# A nanobody against a Sel1 repeat

The target is a Sel1 repeat protein from Budvicia aquatica, possibly one domain of a larger chain.

Target sequence: MNNPDINLSTILSDVFKKTSKKAEQGNADEQFHLGIMYVMGHGTDRDFTKARLWFEKAANQDNSLAKTAVAYLDKINPVA

The site is mostly helical, with nonpolar side chains such as Leu8, Phe32, Ile36 and Met40 alongside acidic Asp29 and Glu30 and the loop residues His42 and Arg46. The binder is a 120-residue nanobody.

Starting binder: QVQLQESGGGLVQAGGSLRLSCAASGSSISHYSVDWDRQAPGKQRELVATITSGGRAEYADSVKGRFTISRDNAKNTVYLQMNSLKPEDTAVYYCNAYGRPRGGPFLFYWGQGTQVTVSS

Structure prediction before any mutation:
């Protein structure tokens, strides 16, 4: 069924690395995706502070999903 | 726009089975990956299983061999079959849909959650 040599941890780590690289290069869509990965702990430890920072970077580039993601994040996990 | 509705949770004795459903409305789920996550009281949310838009499934080690994720695009629904349930499987289970339909922007949709309680 599944490839026994590939697991969720390995797949998510690879996606995180690729998404991080593109987000650091300024791609707003990848910045939004990276923010989601920090919210969910996909390929990284959950970190709502970093998630918000990446959403803000994407929102400053007019990514509309990132603009709403901060409000959604506050609803599901209102953190400092 | 996709709205997600989980169902199928409940109380079950250890060793039992449940099947969770994640029904999507508004748009087709067929282009999205779907995750099942869970969160027990006092614990961090953890990824349980994922299924890609192409049907490839992956599992957390703690559920491998016991849980099966599947999709039925005709019913616009993703399932989590949970067998051999243990008290440590007790949690709220969430489905999430995400991806880049037709190569577009990254999208993410959040489910509402359904409670699963496994009694010893």
């Amino acid at each position: 069924m599944n490839n026994p040599d590939i697991n969720l941890s390995t797949i998510l780590s690879d996606v995180f690395k690729k998404t991080s690289k593109k987000a650091e290069q300024g791609n707003a869509d990848e910045q939004f995706h990276l923010g989601i990965m920090y919210v969910m702990g996909h390929g990284t430890d959950r970190d709502f502070t970093k998630a918000r920072l990446w959403f803000e970077k994407a929102a400053n580039q007019d990514n509309s999903l990132a603009k709403t993601a901060v409000a959604y994040l506050d609803k599901i996990n209102p953190v400092a | 726009q996709v709205q997600l509705q989980e169902s199928g949770g409940g109380l079950v004795q250890a060793g039992g089975s449940l099947r969770l459903s994640c029904a999507a409305s508004g748009s087709s789920i067929s282009h999205y990956s779907v995750d099942w996550d869970r969160q027990a009281p006092g614990k961090q949310r953890e990824l349980v299983a994922t299924i890609t838009s192409g049907g490839r499934a992956e599992y957390a080690d703690s559920v491998k061999g016991r849980f099966t994720i599947s999709r039925d695009n005709a019913k616009n629904t993703v399932y989590l079959q949970m067998n051999s349930l243990k008290p440590e499987d007790t949690a709220v289970y969430y489905c999430n849909a995400y991806g880049r339909p037709r190569g577009g922007p990254f999208l993410f949709y959040w489910g509402q959650g359904t409670q699963v309680t496994v009694s010893s």

Numbering runs sequentially along each chain and follows no antibody scheme. All structures and binding changes here are computational predictions, not observations. Each mutant is built on the running best and compared with it.

## CDR3 and the target's helices

The first mutant changes Phe106 to Met and Leu107 to Ile. Phe106 rests on the target's Phe32, His33 and Ile36, its backbone hydrogen-bonded to Asp29, while Leu107 touches target Leu65. This variant is likely to bind far less avidly than the starting design. No reliable bound structure emerges; losing the aromatic ring may be responsible, but the two changes cannot be separated.

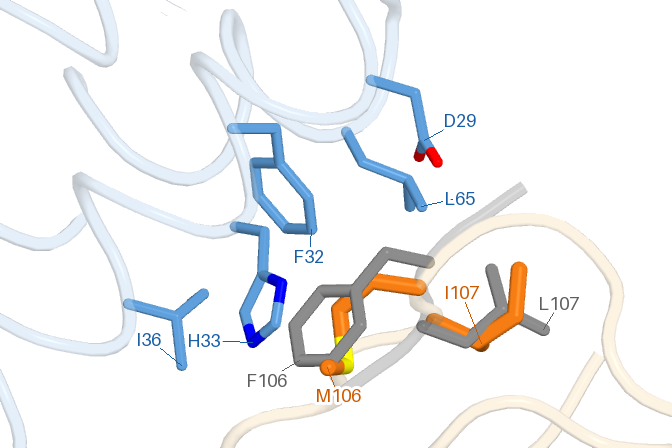
Phe106 to Met and Leu107 to Ile near target Asp29, Phe32, His33, Ile36 and Leu65, with old side chains gray, new ones orange and target residues blue. Here and below, any dashes link polar atoms that lie close in one sampled model; only those that persist from model to model count as bonds in the text.

Next come Pro105 to Glu and Leu107 to Gly. The proline grazes target Asp29, and the leucine lies against target Leu65. For binding, the pair is predicted to be highly detrimental, and its placement is uncertain. Glutamate could repel Asp29, and both changes could loosen the loop.

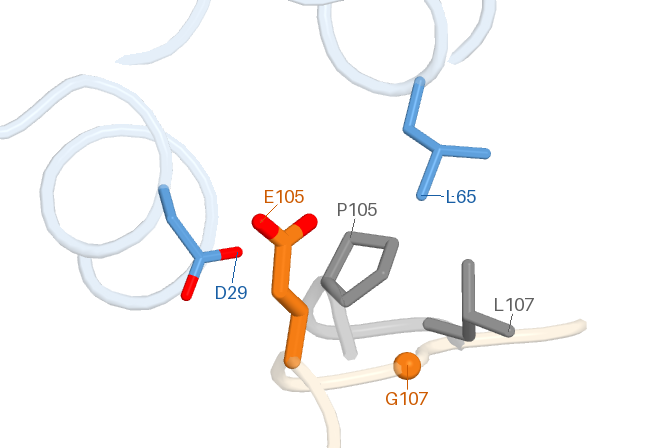
Pro105 to Glu and Leu107 to Gly, with target Asp29 and Leu65.

Another mutant combines Tyr59 to His, at a CDR2 position that just brushes target Leu8, with Phe108 to Trp, where the ring sits on target Ile36 and Met40. It behaves as a compromised binder in the model. His59 makes no lasting contact, while Trp108 reaches further, to target residues including Val39, Phe55 and Ala69. However, the nanobody shifts, and its Leu47 and Thr50 leave target Leu8. The larger ring may gain its contacts at the expense of the overall fit.

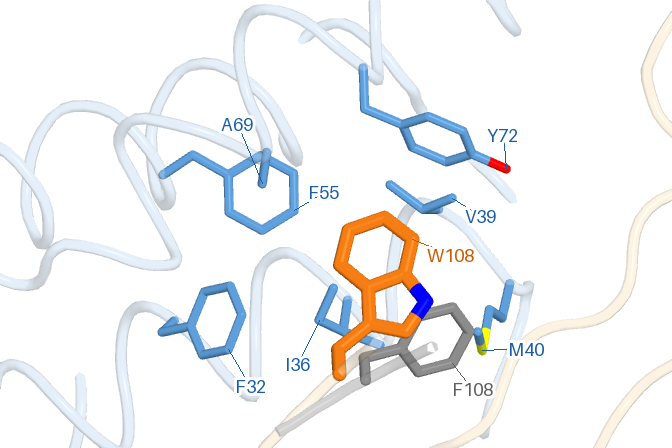
Phe108 to Trp among target Phe32, Ile36, Val39, Met40, Phe55, Ala69 and Tyr72.

Still on the starting design, we have Ala57 to Thr and Phe106 to Tyr. Ala57 has no regular partner, while Phe106 covers target Phe32, His33 and Ile36. This form is expected to grip the target more tightly, and it becomes the running best.

Tyr106 keeps the old contacts, and Thr57 gains none. Elsewhere, binder Arg45 hydrogen-bonds to target Tyr72, binder Arg56 to the backbone of target Ile6, and binder Tyr98 meets target His42, although the binder's Leu47 and Leu107 lose packing. The contacts do not reveal which change helps.

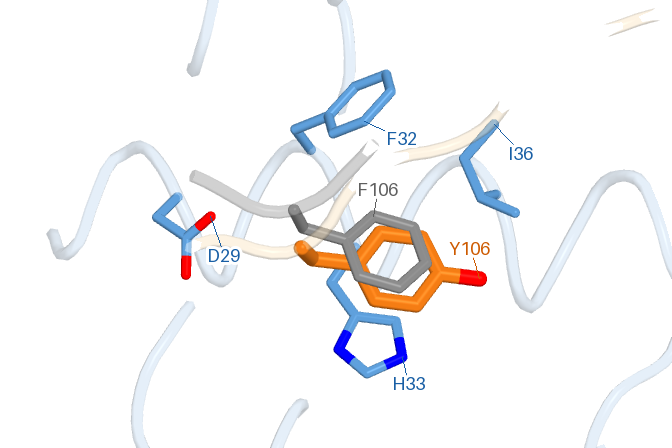
Phe106 to Tyr beside target Asp29, Phe32, His33 and Ile36.

Now Tyr106 goes to Asp and Phe108 to Leu. Between them, these rings cover the target's Phe32, His33, Ile36 and Met40. The variant is likely to bind far less avidly than the running best. It has no dependable docked position, plausibly because both rings are gone and a negative charge lands near target Asp29.

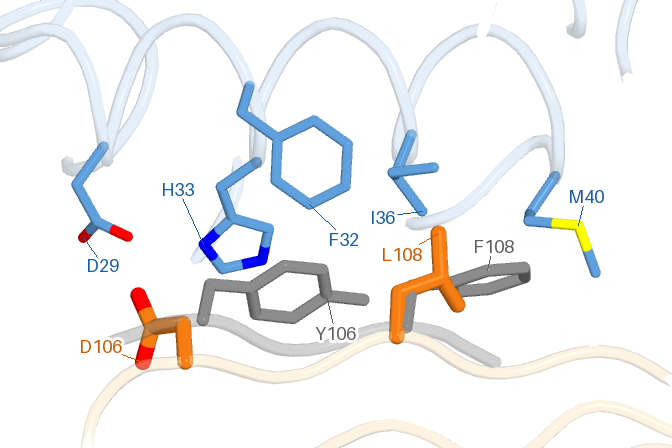
Tyr106 to Asp and Phe108 to Leu, laid onto the earlier design's pose, with target Asp29, Phe32, His33, Ile36 and Met40.

## Around the target's Leu8 and His42

Thr50 to Gly and Tyr98 to Glu alter residues that lean on target Leu8 and His42, respectively. For binding, the combination is predicted to be detrimental. Gly50 loses steady contact, and Glu98 only skims target His33. The nanobody moves, picking up some contacts but losing hydrogen bonds from its Asp35, Arg45 and Arg56. Reduced packing at either changed position could explain the slip.

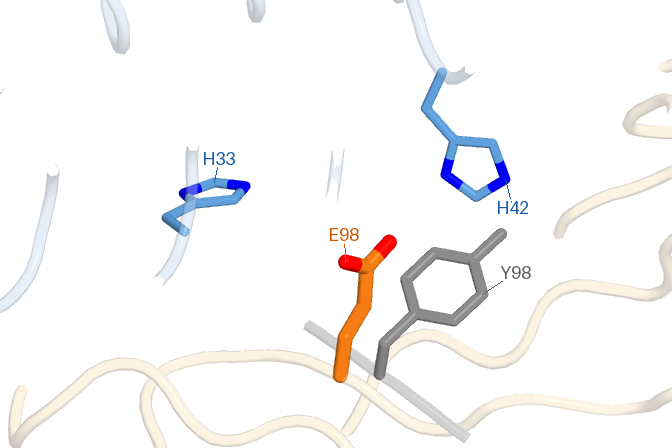
Tyr98 to Glu, with target His33 and His42.

The next mutant pairs Tyr98 to Arg with Tyr106 to Asp, replacing the rings on target His42 and on the target's Phe32 patch. It behaves as a severely compromised binder in the model, with no convincing complex. Asp106 is again a suspect, so this says little about arginine alone.

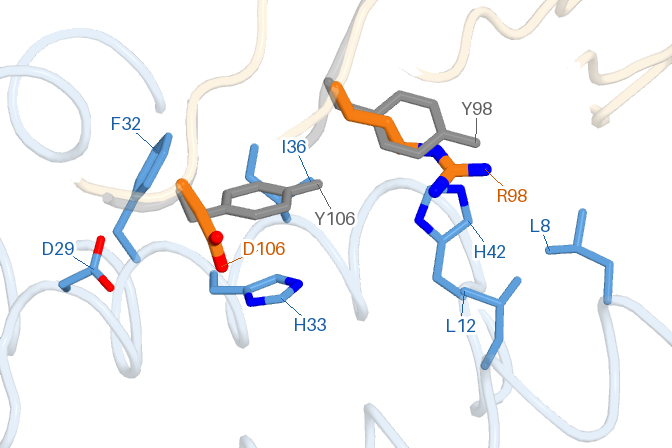
Tyr106 to Asp and Tyr98 to Arg, laid onto the earlier design's pose, with target residues including Asp29, Phe32, His33, Ile36 and His42.

In CDR2, Arg56 goes to Leu and Glu58 to Lys. Arg56 hydrogen-bonds to the backbone of target Ile6; Glu58 does the same at target Leu8 and also packs against it. This form is expected to grip more tightly, and both changes are carried forward.

Leu56 merely brushes target Ile11. Lys58 stays on target Leu8 and hydrogen-bonds to Ser9, and binder Trp110 gains contact with target Thr68. Lysine's long carbon chain and polar tip may suit this mixed surface, though the gain belongs to the pair.

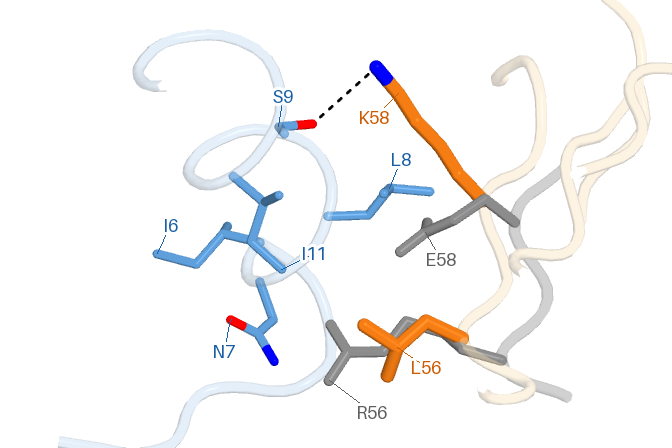
Glu58 to Lys and Arg56 to Leu beside target Ile6, Asn7, Leu8, Ser9 and Ile11.

Then come Lys58 to Glu, at the contact with target Leu8 and Ser9, and Tyr98 to Leu, at target His42. The variant is likely to bind far less avidly than the running best, and it cannot be placed reliably. Earlier designs dock with Glu58, which casts some suspicion on losing the tyrosine, although position 56 has changed since then.

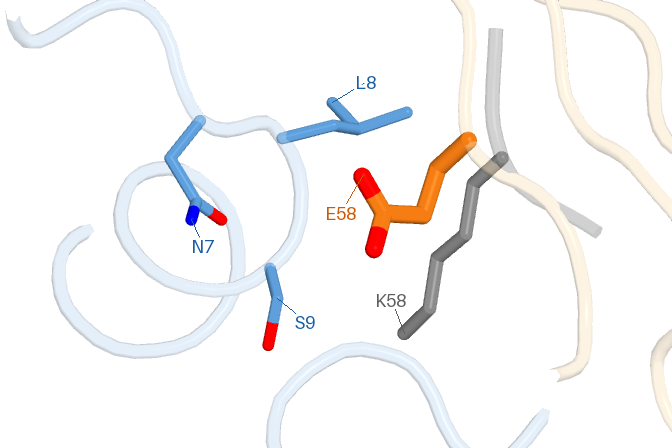
Lys58 to Glu, with target Asn7, Leu8 and Ser9.

Lys58 to Ala and Phe108 to Met again alter the partner of target Leu8 and Ser9, along with the ring against target Phe32, Ile36, Met40 and Tyr72. For binding, this is predicted to be highly detrimental, leaving no trustworthy structure. Alanine cannot make lysine's side-chain hydrogen bond and methionine lacks a flat ring; either could matter.

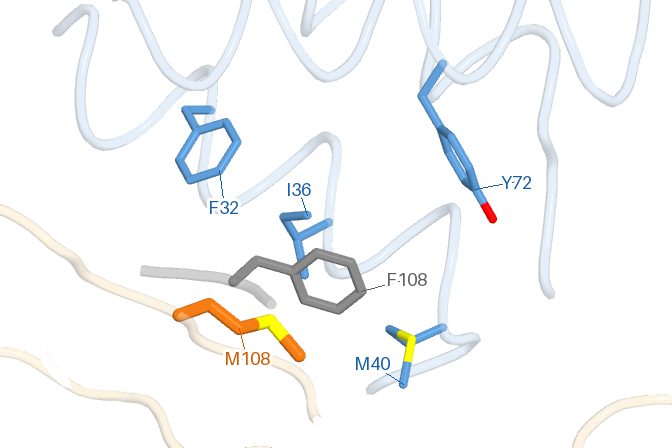
Phe108 to Met among target Phe32, Ile36, Met40 and Tyr72.

## CDR3 and neighboring CDR2 contacts

Asn96 to Val changes a residue lying against target Met40, while Pro105 to Lys changes one at the fringe of target Asp29. The variant behaves as an improved binder in the model and becomes the running best. The contacts stay the same, so they do not explain the gain. Nonpolar valine may suit methionine better, and lysine may feel a loose attraction to the aspartate.

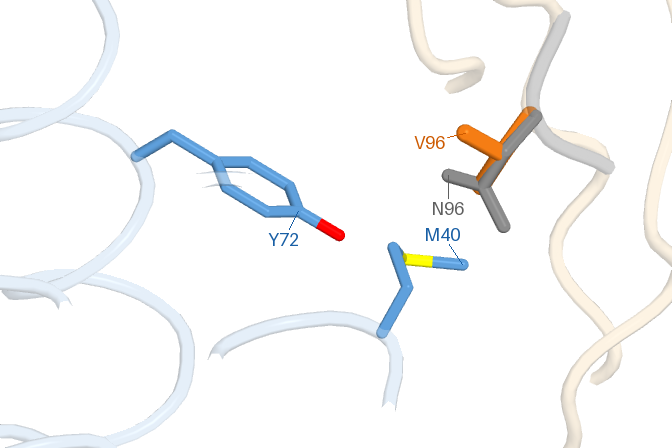
Asn96 to Val, with target Met40 and Tyr72.

The following mutant carries Thr52 to Asn and Leu107 to Gly. Thr52 sits on target Leu8, and Leu107 now only grazes target Leu65. This form is expected to grip far less tightly, with no clear binding position. Asparagine is a more polar neighbor for leucine, and Gly107 may again slacken CDR3, but neither is tested alone.

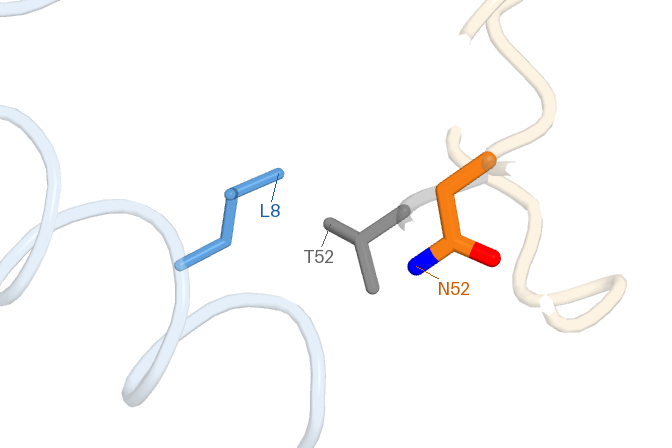
Thr52 to Asn beside target Leu8.

Next are Arg100 to Lys and Tyr106 to Leu. Arg100 forms salt bridges with target Asp29 and Glu30 and a hydrogen bond to His33, while Tyr106 covers the adjoining patch. The variant is likely to bind far less avidly than the running best, and its docking is unresolved. Lysine keeps the charge but lacks arginine's broad hydrogen-bonding head, and leucine offers no ring. Either loss could account for the result.

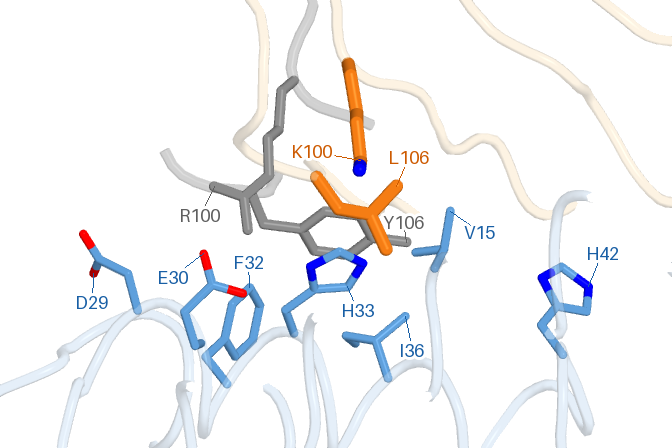
Tyr106 to Leu and Arg100 to Lys, with target residues including Asp29, Glu30, Phe32, His33 and Ile36.

Tyr106 to Ser is a single change, at the residue resting on target Phe32, His33 and Ile36. For binding, it is predicted to be highly detrimental. Serine still touches Phe32 and His33, but loses Ile36 and the backbone hydrogen bond to Asp29. Binder Arg100 also loses its salt bridge to Asp29, although binder Tyr98 gains a hydrogen bond to target His42. The ring probably both fills the patch and positions the loop, which fits every nonaromatic replacement tried here.

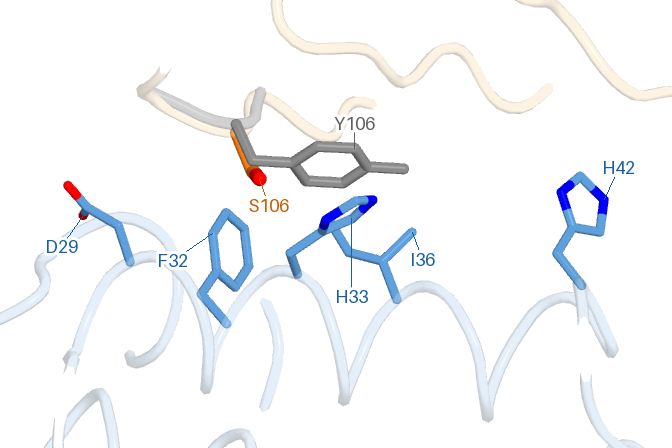
Tyr106 to Ser, with target Asp29, Phe32, His33, Ile36 and His42.

Thr50 to Met also comes alone, at a residue whose only packing partner is target Leu8. The variant behaves as an improved binder in the model and is carried forward. Met50 keeps Leu8 and extends to the target's Leu12 and His42. Its longer nonpolar side chain seems to fill space that threonine leaves open, consistent with the poorer showing of the Gly50 mutant.

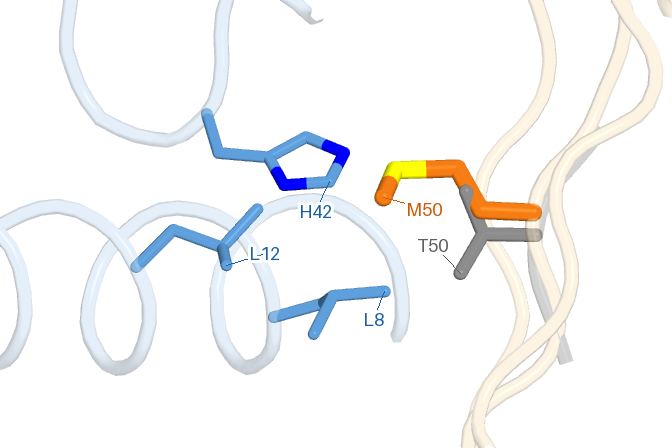
Thr50 to Met against target Leu8, Leu12 and His42.

On this background, Tyr106 to Asp and Phe108 to Leu return, replacing the rings that span the target's Phe32, His33, Ile36, Met40 and Tyr72. This form is expected to grip far less tightly, again without a credible complex. The intervening gains apparently cannot make up for this pair.

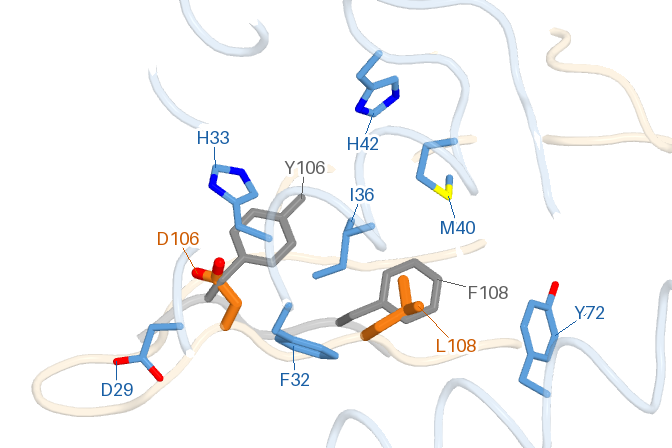
Tyr106 to Asp and Phe108 to Leu, with target residues including Asp29, Phe32, Ile36, Met40 and Tyr72.

## The whole interface

The overall best design carries Thr50 to Met, Arg56 to Leu, Ala57 to Thr, Glu58 to Lys, Asn96 to Val, Pro105 to Lys and Phe106 to Tyr. It is predicted to bind far better than the start, and its interface is modelled with confidence.

Final binder: QVQLQESGGGLVQAGGSLRLSCAASGSSISHYSVDWDRQAPGKQRELVAMITSGGLTKYADSVKGRFTISRDNAKNTVYLQMNSLKPEDTAVYYCVAYGRPRGGKYLFYWGQGTQVTVSS

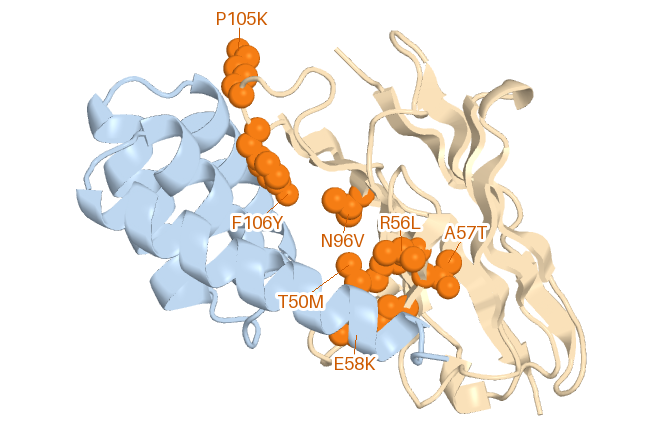
The final complex, with the target pale blue, the binder pale orange and side chains that differ from the start as orange spheres.

The predictions most clearly favor an aromatic ring at binder position 106, over target Phe32, His33 and Ile36, and a long nonpolar side chain at 50, reaching target Leu8, Leu12 and His42. With evidence only from paired changes, they also favor Phe108 against target Ile36 and Met40, Val96 on Met40, Tyr98 on His42, Lys58 beside Leu8 and Ser9, and Arg100 facing Asp29 and Glu30. The framework adds untested support, including binder Trp110 on target Tyr72 and a salt bridge from binder Asp37 to target Arg46.

The predictions argue against nonaromatic residues at 106 and, more tentatively, against acidic side chains near target Asp29, glycine at 50 or 107, and replacing Tyr98 or Phe108, even with a larger ring at 108.